Loop substitutions in an antibody against a bacterial plasmid stabilization protein

How does an antibody grip a surface where acids and bases sit side by side? The target is the plasmid stabilization protein from Rhodospirillales, possibly one domain of it. The site considered here is mostly helical. It mixes acids (Asp14, Glu20, Glu21, Asp23, Asp90, Asp93) with bases (Arg22, Arg24, Lys68, Arg71, Arg97), and sets tyrosines (Tyr18, Tyr19, Tyr89) and a few small or greasy residues among them. A binder has to pair with those charges, or at least not bury them unpaired, while still finding something to pack against.

All structures and binding outcomes here are computed predictions; nothing has been measured.

Target sequence: MIAFTPEARQQVSDLRQYYEERDRPAAIRGLSDALEAAWKRIVANPAAGLAAPRPYPALASRGRAWIKSGRYWIAYSTTDTPVIVGVFYDAADIPNRV

The binder is an antibody Fv, a heavy-chain and a light-chain variable domain, each numbered sequentially from its own first residue. Substitutions are tried one at a time on the working design, the best version so far, which changes only when a variant is predicted to bind better.

Starting design: VH: QVQLQQSGPELVRPGASVKISCKASGYTFTIHEMNWVKQRPGQGLEWIGWIDPADGETKYNEKFKGKATLTVDKSSSTAFMQLSSLTSEDSAVYFCATAVLGKGLYWGQGTTVTVSS VL: DIVMTQAAFSNPVTLGTSASISCRSSKSLLHKSGNNQLYWYLQRPGQSPQLLIYRASNRDSGVPDRFSGSGSGTDFALRISRVEAEDVGVYYCGQALGQTYTFGTGTKLELK

Computed backbone of the complex, before any changes:
Amino acid sequence: MIAFTPEARQQVSDLRQYYEERDRPAAIRGLSDALEAAWKRIVANPAAGLAAPRPYPALASRGRAWIKSGRYWIAYSTTDTPVIVGVFYDAADIPNRV
Amino acid sequence: QVQLQQSGPELVRPGASVKISCKASGYTFTIHEMNWVKQRPGQGLEWIGWIDPADGETKYNEKFKGKATLTVDKSSSTAFMQLSSLTSEDSAVYFCATAVLGKGLYWGQGTTVTVSS
Amino acid sequence: DIVMTQAAFSNPVTLGTSASISCRSSKSLLHKSGNNQLYWYLQRPGQSPQLLIYRASNRDSGVPDRFSGSGSGTDFALRISRVEAEDVGVYYCGQALGQTYTFGTGTKLELK
């Protein structure tokens, strides 16, 4: 089971709704696949994530790491048990949401 | 900042082809479809189609099938539109536009194509 | 195809007063999600279109609060309170239901 903060769960819901409104079922499937693939990598090696999302090195923060999975940037907590804290389909929006 | 920088103006002859470019920066190029829109002088906006940079899937307005061909180069974060068999009706400003941020369209500066004999 | 209808001109307005621009679609733009797939753009003279309103009523980041969108289904309006000189241009409504885009013919906002 993938662990999400409430904020990250809302971001996934918003992305799914966006793709539904555009009649993009392949993108919905791609989101699900990206989240599952990211979660497996996070659980297997929480320390392997990037300190910051590209192209924003200034967003590096203690206890948070990033991976790119499919077309998504995924932020997760590294302080204790890993949990996904953000899901972003657009890197340009990351500075406004972290 | 999302930025879409289009290639410069084109002056071309009837029957020729033209390829215009749209270079994306400030976001991940493969994240959302790139749209193309036509605007004739003093006229409204007419959607041509989109291409998904991740896999090359396209959707065209039927009016532009056979006229416009959309492609991308992921390595340079650049989308292209080729217009073929040009006539005076193809003289227009052409915009690229993308729906990054999960909202409506954000537009390039436009490329003027002038078809004259 | 979904047809989007706009009047070519708004009623002329005095600076500091309000304006309203109407848009009608030939088909309901209300998605089963509860959101209307209707967008408003401003094209100022010599510029590219700029997104103002998404999903009928939400202002894009950086758009002044004097712009507001309303309506649902087939009938929509953009209201501009306290019109300023930089608001002059052509306003387009656009639909994004499904995988296509269709734009209205544009409404020119005039001052006087």
């Amino acid at each position: 089971m993938i662990a999400f903060t409430p904020e990250a769960r809302q971001q996934v819901s918003d992305l799914r709704q966006y793709y539904e409104e555009r009649d993009r079922p392949a993108a919905i499937r791609g989101l699900s696949d990206a989240l599952e693939a990211a979660w497996k990598r996070i659980v297997a090696n929480p320390a392997a994530g990037l300190a910051a999302p590209r192209p924003y090195p200034a967003l590096a923060s203690r206890g948070r790491a990033w991976i790119k999975s499919g077309r998504y940037w995924i932020a997760y907590s590294t302080t204790d048990t890993p949990v996904i804290v953000g899901v972003f389909y657009d890197a340009a929006d990351i500075p406004n949401r972290v | 900042q999302v930025q879409l920088q289009q290639s410069g103006p084109e002056l071309v002859r009837p029957g020729a082809s033209v390829k215009i470019s749209c270079k994306a920066s400030g976001y991940t190029f493969t994240i959302h479809e790139m749209n193309w829109v036509k605007q004739r002088p003093g006229q409204g906006l007419e959607w041509i189609g989109w291409i998904d940079p991740a896999d090359g899937e396209t959707k065209y307005n039927e009016k532009f099938k056979g006229k416009a061909t959309l492609t991308v180069d992921k390595s340079s974060s650049t989308a292209f539109m080729q217009l073929s068999s040009l006539t005076s009706e193809d003289s227009a400003v052409y915009f690229c536009a993308t729906a990054v941020l999960g909202k409506g369209l954000y537009w390039g500066q436009g490329t003027t194509v002038t078809v004259s004999s | 195809d979904i047809v989007m209808t706009q009047a070519a001109f708004s009623n002329p307005v005095t600076l500091g007063t309000s304006a309203s621009i109407s848009c009608r679609s030939s088909k309901s733009l209300l998605h089963k999600s509860g959101n209307n797939q209707l967008y408003w753009y401003l094209q100022r003279p010599g510029q590219s279109p700029q997104l103002l309103i998404y999903r009928a009523s939400n202002r894009d980041s950086g758009v002044p609060d004097r712009f507001s969108g309303s309506g649902s289904g087939t009938d929509f309006a953009l209201r501009i309170s306290r019109v300023e000189a930089e608001d002059v241009g052509v306003y387009y409504c656009g639909q994004a239901l499904g995988q296509t885009y269709t734009f209205g013919t544009g409404t020119k906002l005039e001052l006087k």

Q: Light-chain Gly98 sits in CDR-L3, the third light-chain binding loop. Glycine has no side chain; glutamine is long and polar. What does G98Q do?

A: The variant ranks lower than the starting design in predicted binding, so Gly98 stays. Neither version is placed on the target with confidence, so there are no contacts to explain the drop. One possibility is that the loop has little room for a side chain here.

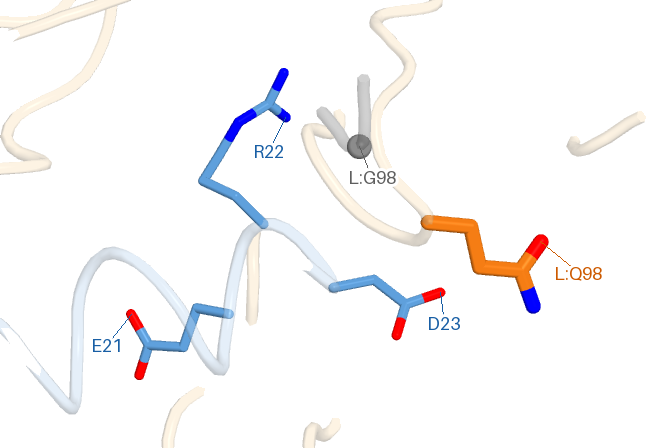
Light-chain G98Q near target Glu21, Arg22 and Asp23, with the old side chain in gray, the new one in orange and the target's residues in blue. The close-ups each come from a single predicted structure, whose polar contacts are dashed; the discussion ignores those that don't recur across predictions.

Q: Heavy-chain Phe29 is in CDR-H1, the first heavy-chain loop. F29S trades a large aromatic ring for a small polar group. How does it fare?

A: Predicted affinity increases by a large margin, and F29S is carried forward. The starting contacts are unknown, and the new Ser29 only grazes target Asp93. So slight a touch does not explain so large a gain, and the cause remains open.

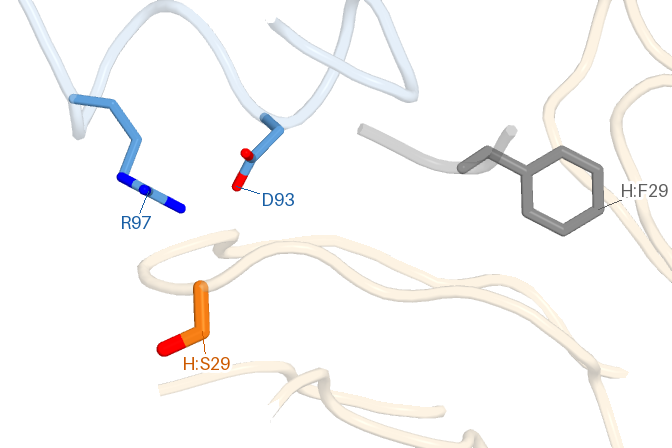
Heavy-chain F29S near target Asp93 and Arg97, with the old binder laid onto the new pose.

Q: Light-chain Gln37, in CDR-L1, lies against target Glu21. Q37L keeps a similar size but gives up the polar amide. Does that help beside an acid?

A: This variant is predicted to improve binding, and the working design now carries Q37L as well as F29S. Both side chains pack on Glu21. Gln37 has no recorded hydrogen bond to the target, so a likely reason is that leucine keeps the packing without burying an unsatisfied polar group.

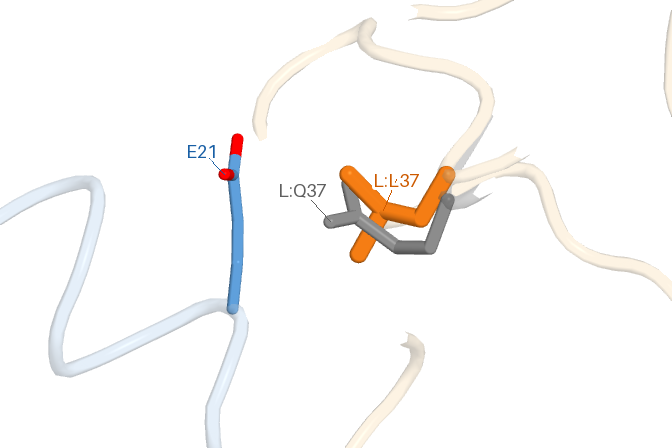
Light-chain Q37L against target Glu21.

Q: Light-chain Asn35, also in CDR-L1, hydrogen-bonds to target Glu21. N35S leaves a shorter polar side chain. Is the difference felt?

A: Predicted binding is about the same, so Asn35 is kept. Ser35 hydrogen-bonds to Gln17 instead of Glu21. Nearby, the backbone of light-chain Gln99 gains a hydrogen bond to Arg22 while its packing on Asp23 disappears. One polar contact seems to stand in for another.

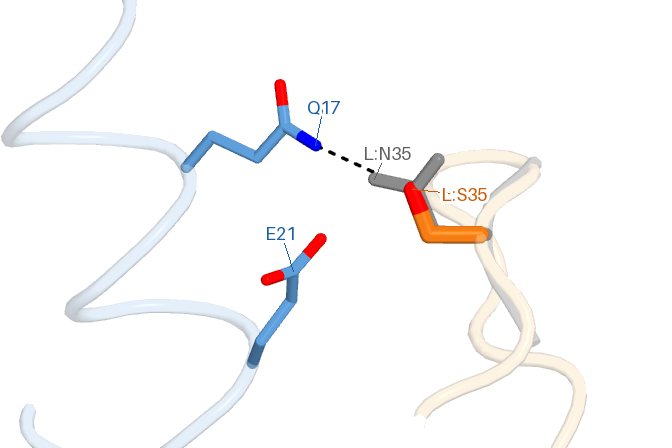
Light-chain N35S near target Gln17 and Glu21.

Q: Light-chain Leu97 in CDR-L3 lies near target Glu21. Would L97N, a polar side chain of similar size, do better there?

A: It makes no clear difference to predicted affinity, and the working design is unchanged. Leucine and asparagine alike only skim Glu21, which probably explains the indifference. Two hydrogen bonds elsewhere are lost, from heavy-chain Asp52 to Tyr89 and from light-chain His31 to the backbone of Glu20, without a visible penalty.

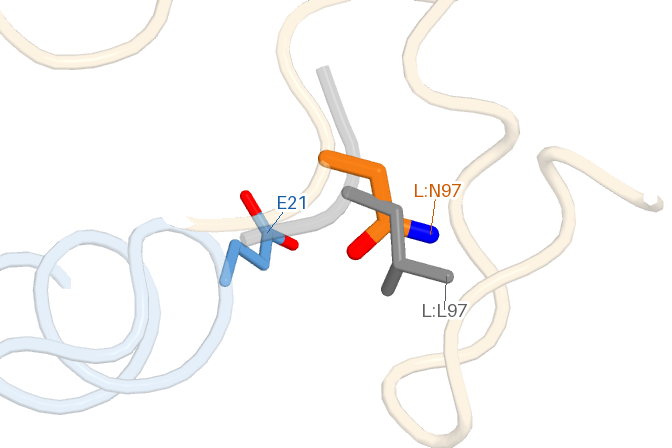
Light-chain L97N beside target Glu21.

Q: Heavy-chain Thr28 is in CDR-H1, close to target Ala92, Asp93 and Asn96. T28R brings in a long, positively charged side chain near an acid. Does it pay?

A: The variant ranks level with the working design, and Thr28 stays. Where threonine only grazes its three neighbors, Arg28 packs on Asn96, and heavy-chain Thr30 gains a hydrogen bond to Asp93. No salt bridge from Arg28 itself appears, which may be why the added charge brings no advantage.

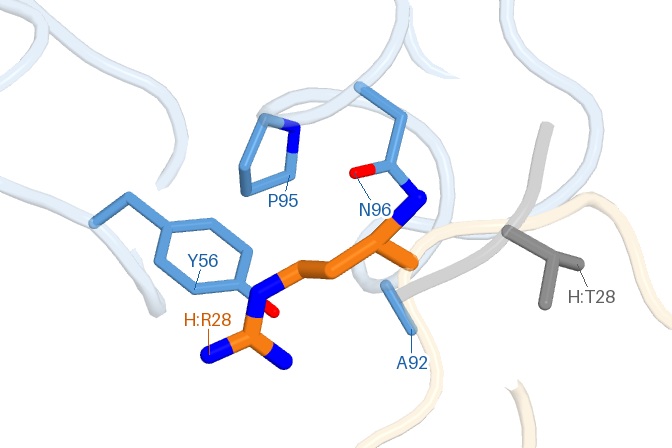
Heavy-chain T28R near target Tyr56, Ala92, Pro95 and Asn96.

Q: Heavy-chain Glu33, in CDR-H1, faces target Tyr18, Arg22 and Arg24. E33F replaces its negative charge with an aromatic ring. What follows?

A: This substitution is predicted to impair binding and is dropped. Glu33 hydrogen-bonds to Tyr18 and forms salt bridges with Arg22 and Arg24; Phe33 can only pack on Tyr18 and Arg24. A salt bridge between heavy-chain Asp52 and Arg24 is lost too. The likely cost is arginine charge left without its partner.

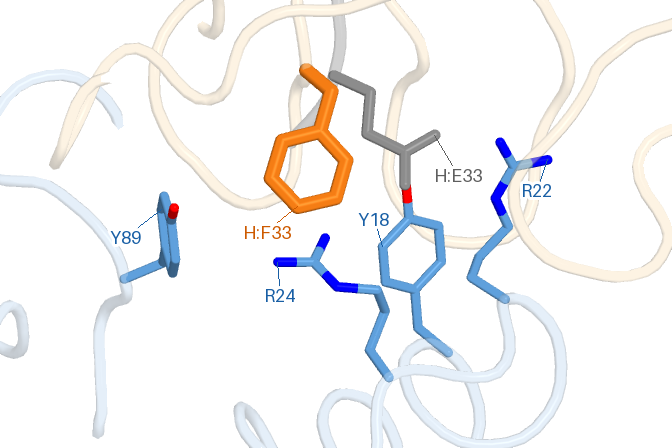
Heavy-chain E33F near target Tyr18, Arg22, Arg24 and Tyr89.

Q: Light-chain Ser33 in CDR-L1 packs on target Gln17 and Glu21 and hydrogen-bonds to Glu21. S33R offers a positive charge to this acidic stretch. Is that an upgrade?

A: Predicted affinity holds steady, so Ser33 remains. Arg33 does form a salt bridge with Glu20, packs on Gln17 and hydrogen-bonds to it through its backbone, but the serine's contacts with Glu21 go. Light-chain Asn35 picks up packing on Glu21, while heavy-chain Leu101 loses its packing on Asp14. The gains and losses appear to offset each other.

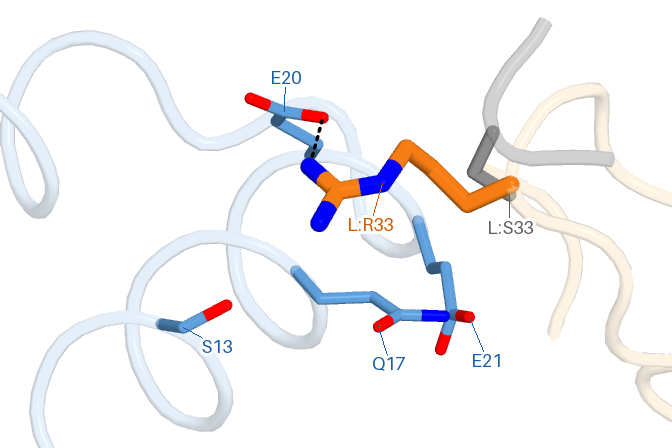
Light-chain S33R near target Ser13, Gln17, Glu20 and Glu21.

Q: Light-chain Tyr101, toward the end of CDR-L3, packs on target Arg22. Y101T removes the ring and leaves a small polar side chain. How much does the ring matter?

A: Less than its packing suggests: predicted binding is essentially unchanged, and Tyr101 is retained. Thr101 hardly reaches Arg22. The backbone of light-chain Gln99, however, gains a hydrogen bond to the backbone of the same arginine, which may compensate.

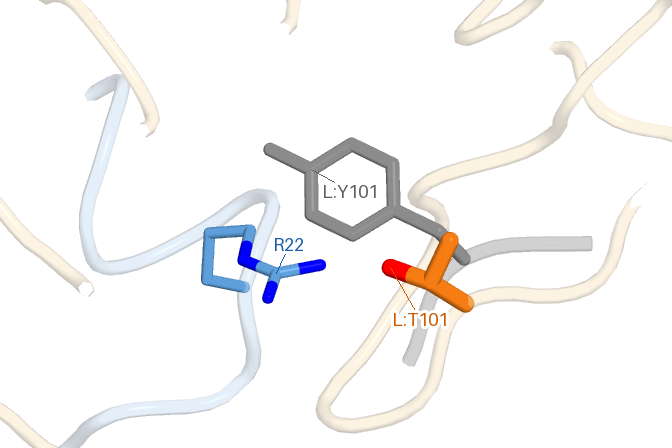
Light-chain Y101T near target Arg22.

Q: Heavy-chain Ile31 in CDR-H1 is greasy and lies beside target Tyr89. I31N puts a hydrogen-bonding side chain there. Does polarity win?

A: Neither side wins; the variant ranks about equal, and Ile31 stays. Isoleucine makes only slight contact with Tyr89. Asn31 packs on it, its side chain hydrogen-bonds to the backbone of Arg71 and Tyr89, and its own backbone hydrogen-bonds to Tyr89. The contacts do not explain why so much new bonding earns nothing in the prediction.

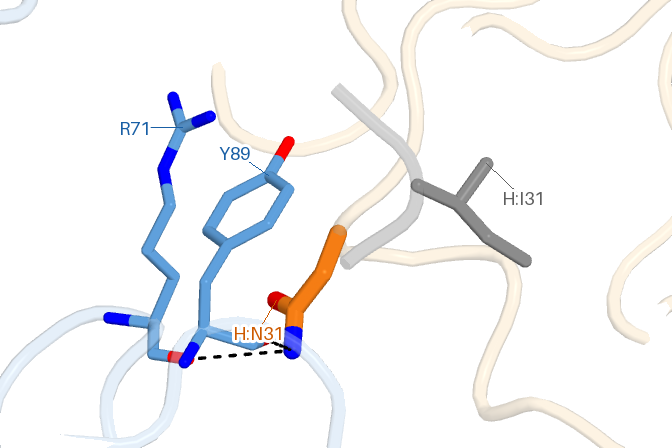
Heavy-chain I31N near target Arg71 and Tyr89, with the old binder laid onto the new pose.

Q: Light-chain Gly98 can now be seen in place, its backbone hydrogen-bonding to the backbone of target Glu21 and to Arg22. What if G98N adds a compact polar side chain?

A: Predicted affinity decreases, and glycine is kept. Asn98 loses both backbone hydrogen bonds and only brushes Glu21, Arg22 and Asp23; light-chain His31 also stops packing on Glu20. Probably the added side chain keeps the backbone from sitting as close as glycine allows.

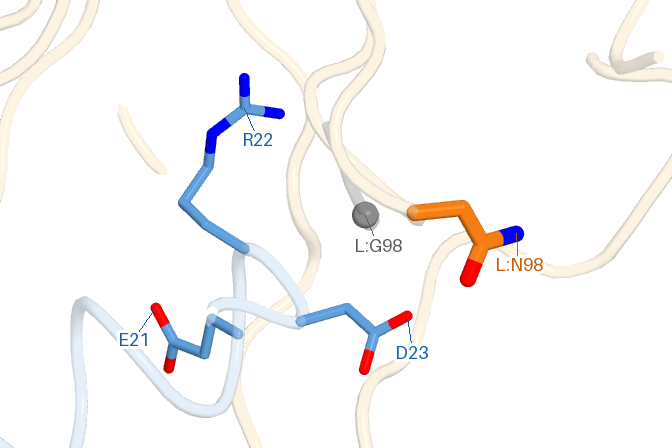
Light-chain G98N near target Glu21, Arg22 and Asp23.

Q: Light-chain Ala96 in CDR-L3 hydrogen-bonds to target Arg22 through its backbone. A96Y adds a large aromatic side chain that might stack on the arginine. Does it?

A: Tyr96 does pack on Arg22, yet the variant ranks lower in predicted binding and Ala96 stays. The backbone hydrogen bond to Arg22 is lost, along with another from the backbone of light-chain Thr100. The bulk of the ring is a plausible culprit.

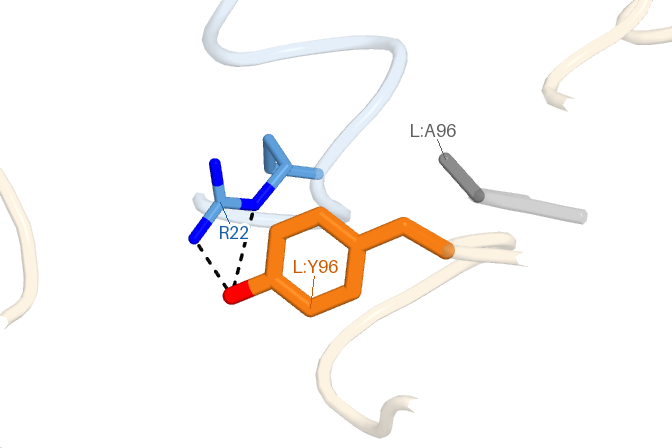
Light-chain A96Y near target Arg22.

Q: Heavy-chain His32 in CDR-H1 packs on target Tyr18 and Tyr89. H32M substitutes a flexible, nonpolar side chain. Which suits the tyrosines better?

A: Methionine is predicted to improve binding, and H32M joins F29S and Q37L in the working design. Met32 keeps both tyrosines and adds packing on Leu15 and Tyr19. Elsewhere, heavy-chain Thr30 gains hydrogen bonds to Asp93 and Arg97, and a backbone hydrogen bond to Arg22 shifts from light-chain Thr100 to Gln99. The broader nonpolar contact is the likeliest reason.

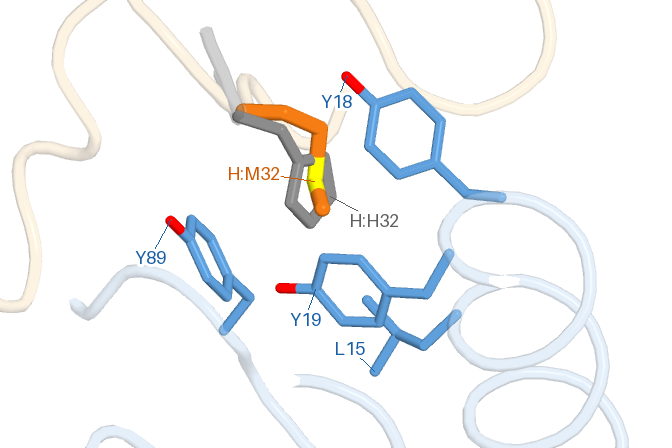
Heavy-chain H32M near target Leu15, Tyr18, Tyr19 and Tyr89.

Q: Return to heavy-chain Glu33, which now hydrogen-bonds to and packs on target Tyr18 and forms a salt bridge with Arg24. E33H keeps a polar side chain but gives up the full negative charge. Is that enough?

A: It is enough to stay level in predicted affinity, though not to displace glutamate. His33 hydrogen-bonds to Tyr18 and Arg24 and packs on Tyr18 and Arg22. Around it, Asp52 trades a salt bridge with Arg71 for a hydrogen bond to Tyr19, the salt bridge to Arg24 passes from Glu57 to Asp55, and Thr30 packs on Asp93. Unlike phenylalanine, histidine can still hydrogen-bond here, which may be what preserves the ranking.

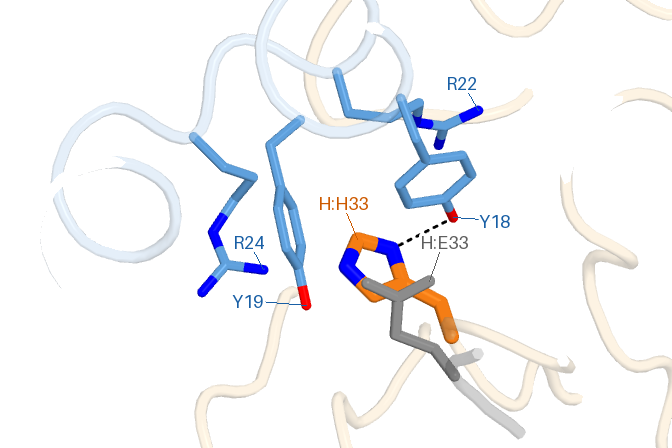
Heavy-chain E33H near target Tyr18, Tyr19, Arg22 and Arg24.

Q: Heavy-chain Thr28 now touches only target Asn96, and lightly. T28D tests a negative charge where a positive one was tried before. Any effect?

A: None that stands out: the variant ranks about the same, and threonine stays. Asp28 touches Asn96 just as lightly, while Thr30 gains packing on Asp93. With so little contact, the side chain at 28 probably has little influence.

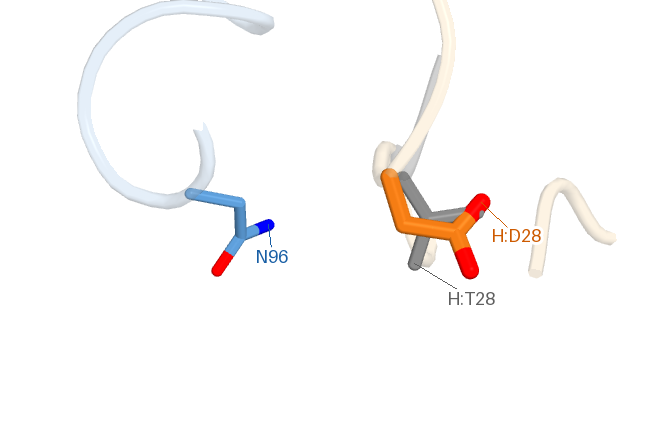
Heavy-chain T28D near target Asn96.

Q: At light-chain Ala96, A96Q offers a side chain that is longer than alanine but slimmer than tyrosine. Does it share tyrosine's fate?

A: No; predicted binding is roughly unchanged, and Ala96 is kept. Gln96 loses the backbone hydrogen bond to Arg22 and only skims Glu21 and Arg22. Since that loss is tolerated here, tyrosine's bulk looks the more likely problem at this position.

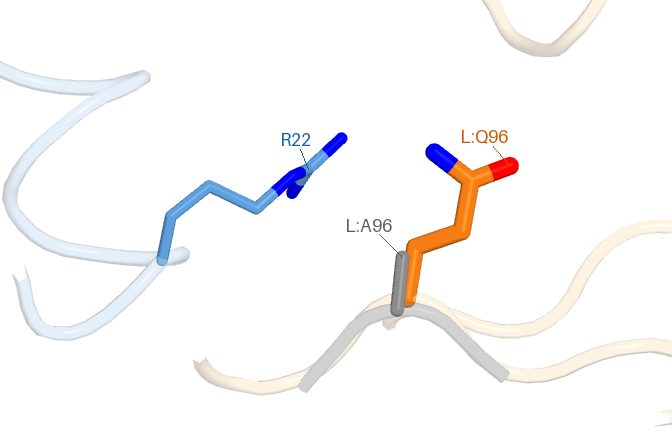
Light-chain A96Q near target Arg22.

Q: Light-chain Leu97 still grazes target Glu21. Can the large ring of L97Y make more of the spot?

A: It does not: the variant matches the working design in predicted affinity, and Leu97 remains. Tyr97 touches Glu21 as lightly as leucine does, so the extra size apparently finds nothing to hold.

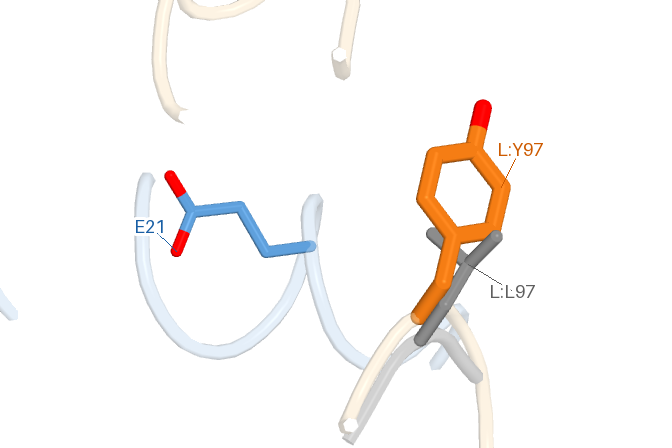
Light-chain L97Y beside target Glu21.

The best design overall is therefore the starting antibody with heavy-chain F29S and H32M and light-chain Q37L. It ranks far better than the start in predicted binding, and its modelled interface is held with moderate confidence.

Final design: VH: QVQLQQSGPELVRPGASVKISCKASGYTSTIMEMNWVKQRPGQGLEWIGWIDPADGETKYNEKFKGKATLTVDKSSSTAFMQLSSLTSEDSAVYFCATAVLGKGLYWGQGTTVTVSS VL: DIVMTQAAFSNPVTLGTSASISCRSSKSLLHKSGNNLLYWYLQRPGQSPQLLIYRASNRDSGVPDRFSGSGSGTDFALRISRVEAEDVGVYYCGQALGQTYTFGTGTKLELK

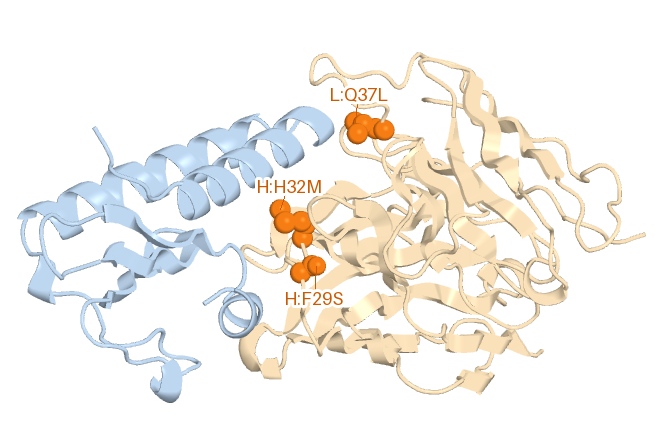
The whole final complex, with the target in pale blue, the binder in pale orange and the side chains that differ from the start as orange spheres.

What does this target want from a binder? Around Tyr18, the predictions favor a flexible nonpolar side chain at heavy-chain 32, where methionine reaches Leu15 and three tyrosines; heavy-chain Leu101 packs close by. Toward Arg24 and Arg71, they favor acids: heavy-chain Glu33, Asp52, Asp55 and Glu57 supply salt bridges in the final model. Position 33 needs a side chain that can hydrogen-bond, since histidine holds level and phenylalanine does not.

Along Glu20 and Glu21, small or polar light-chain residues (His31, Ser33, Asn35) make hydrogen bonds, and leucine at 37 is predicted to do better than glutamine. Near Arg22, the light-chain backbone does much of the work. Glycine at 98 is favored over both glutamine and asparagine, and position 96 accepts alanine or glutamine but not bulky tyrosine. Heavy-chain 28 and light-chain 97 tolerate every change tried, so they offer little leverage.

Serine at heavy-chain 29 brings a large predicted gain that its contacts do not explain, so it is a result to keep rather than a rule to generalize. The things to avoid are an aromatic ring in place of the acid at heavy-chain 33 and added bulk where the light-chain backbone meets Arg22. One untested concern remains: heavy-chain Lys74 lies close to target Lys68, and two like charges there may repel.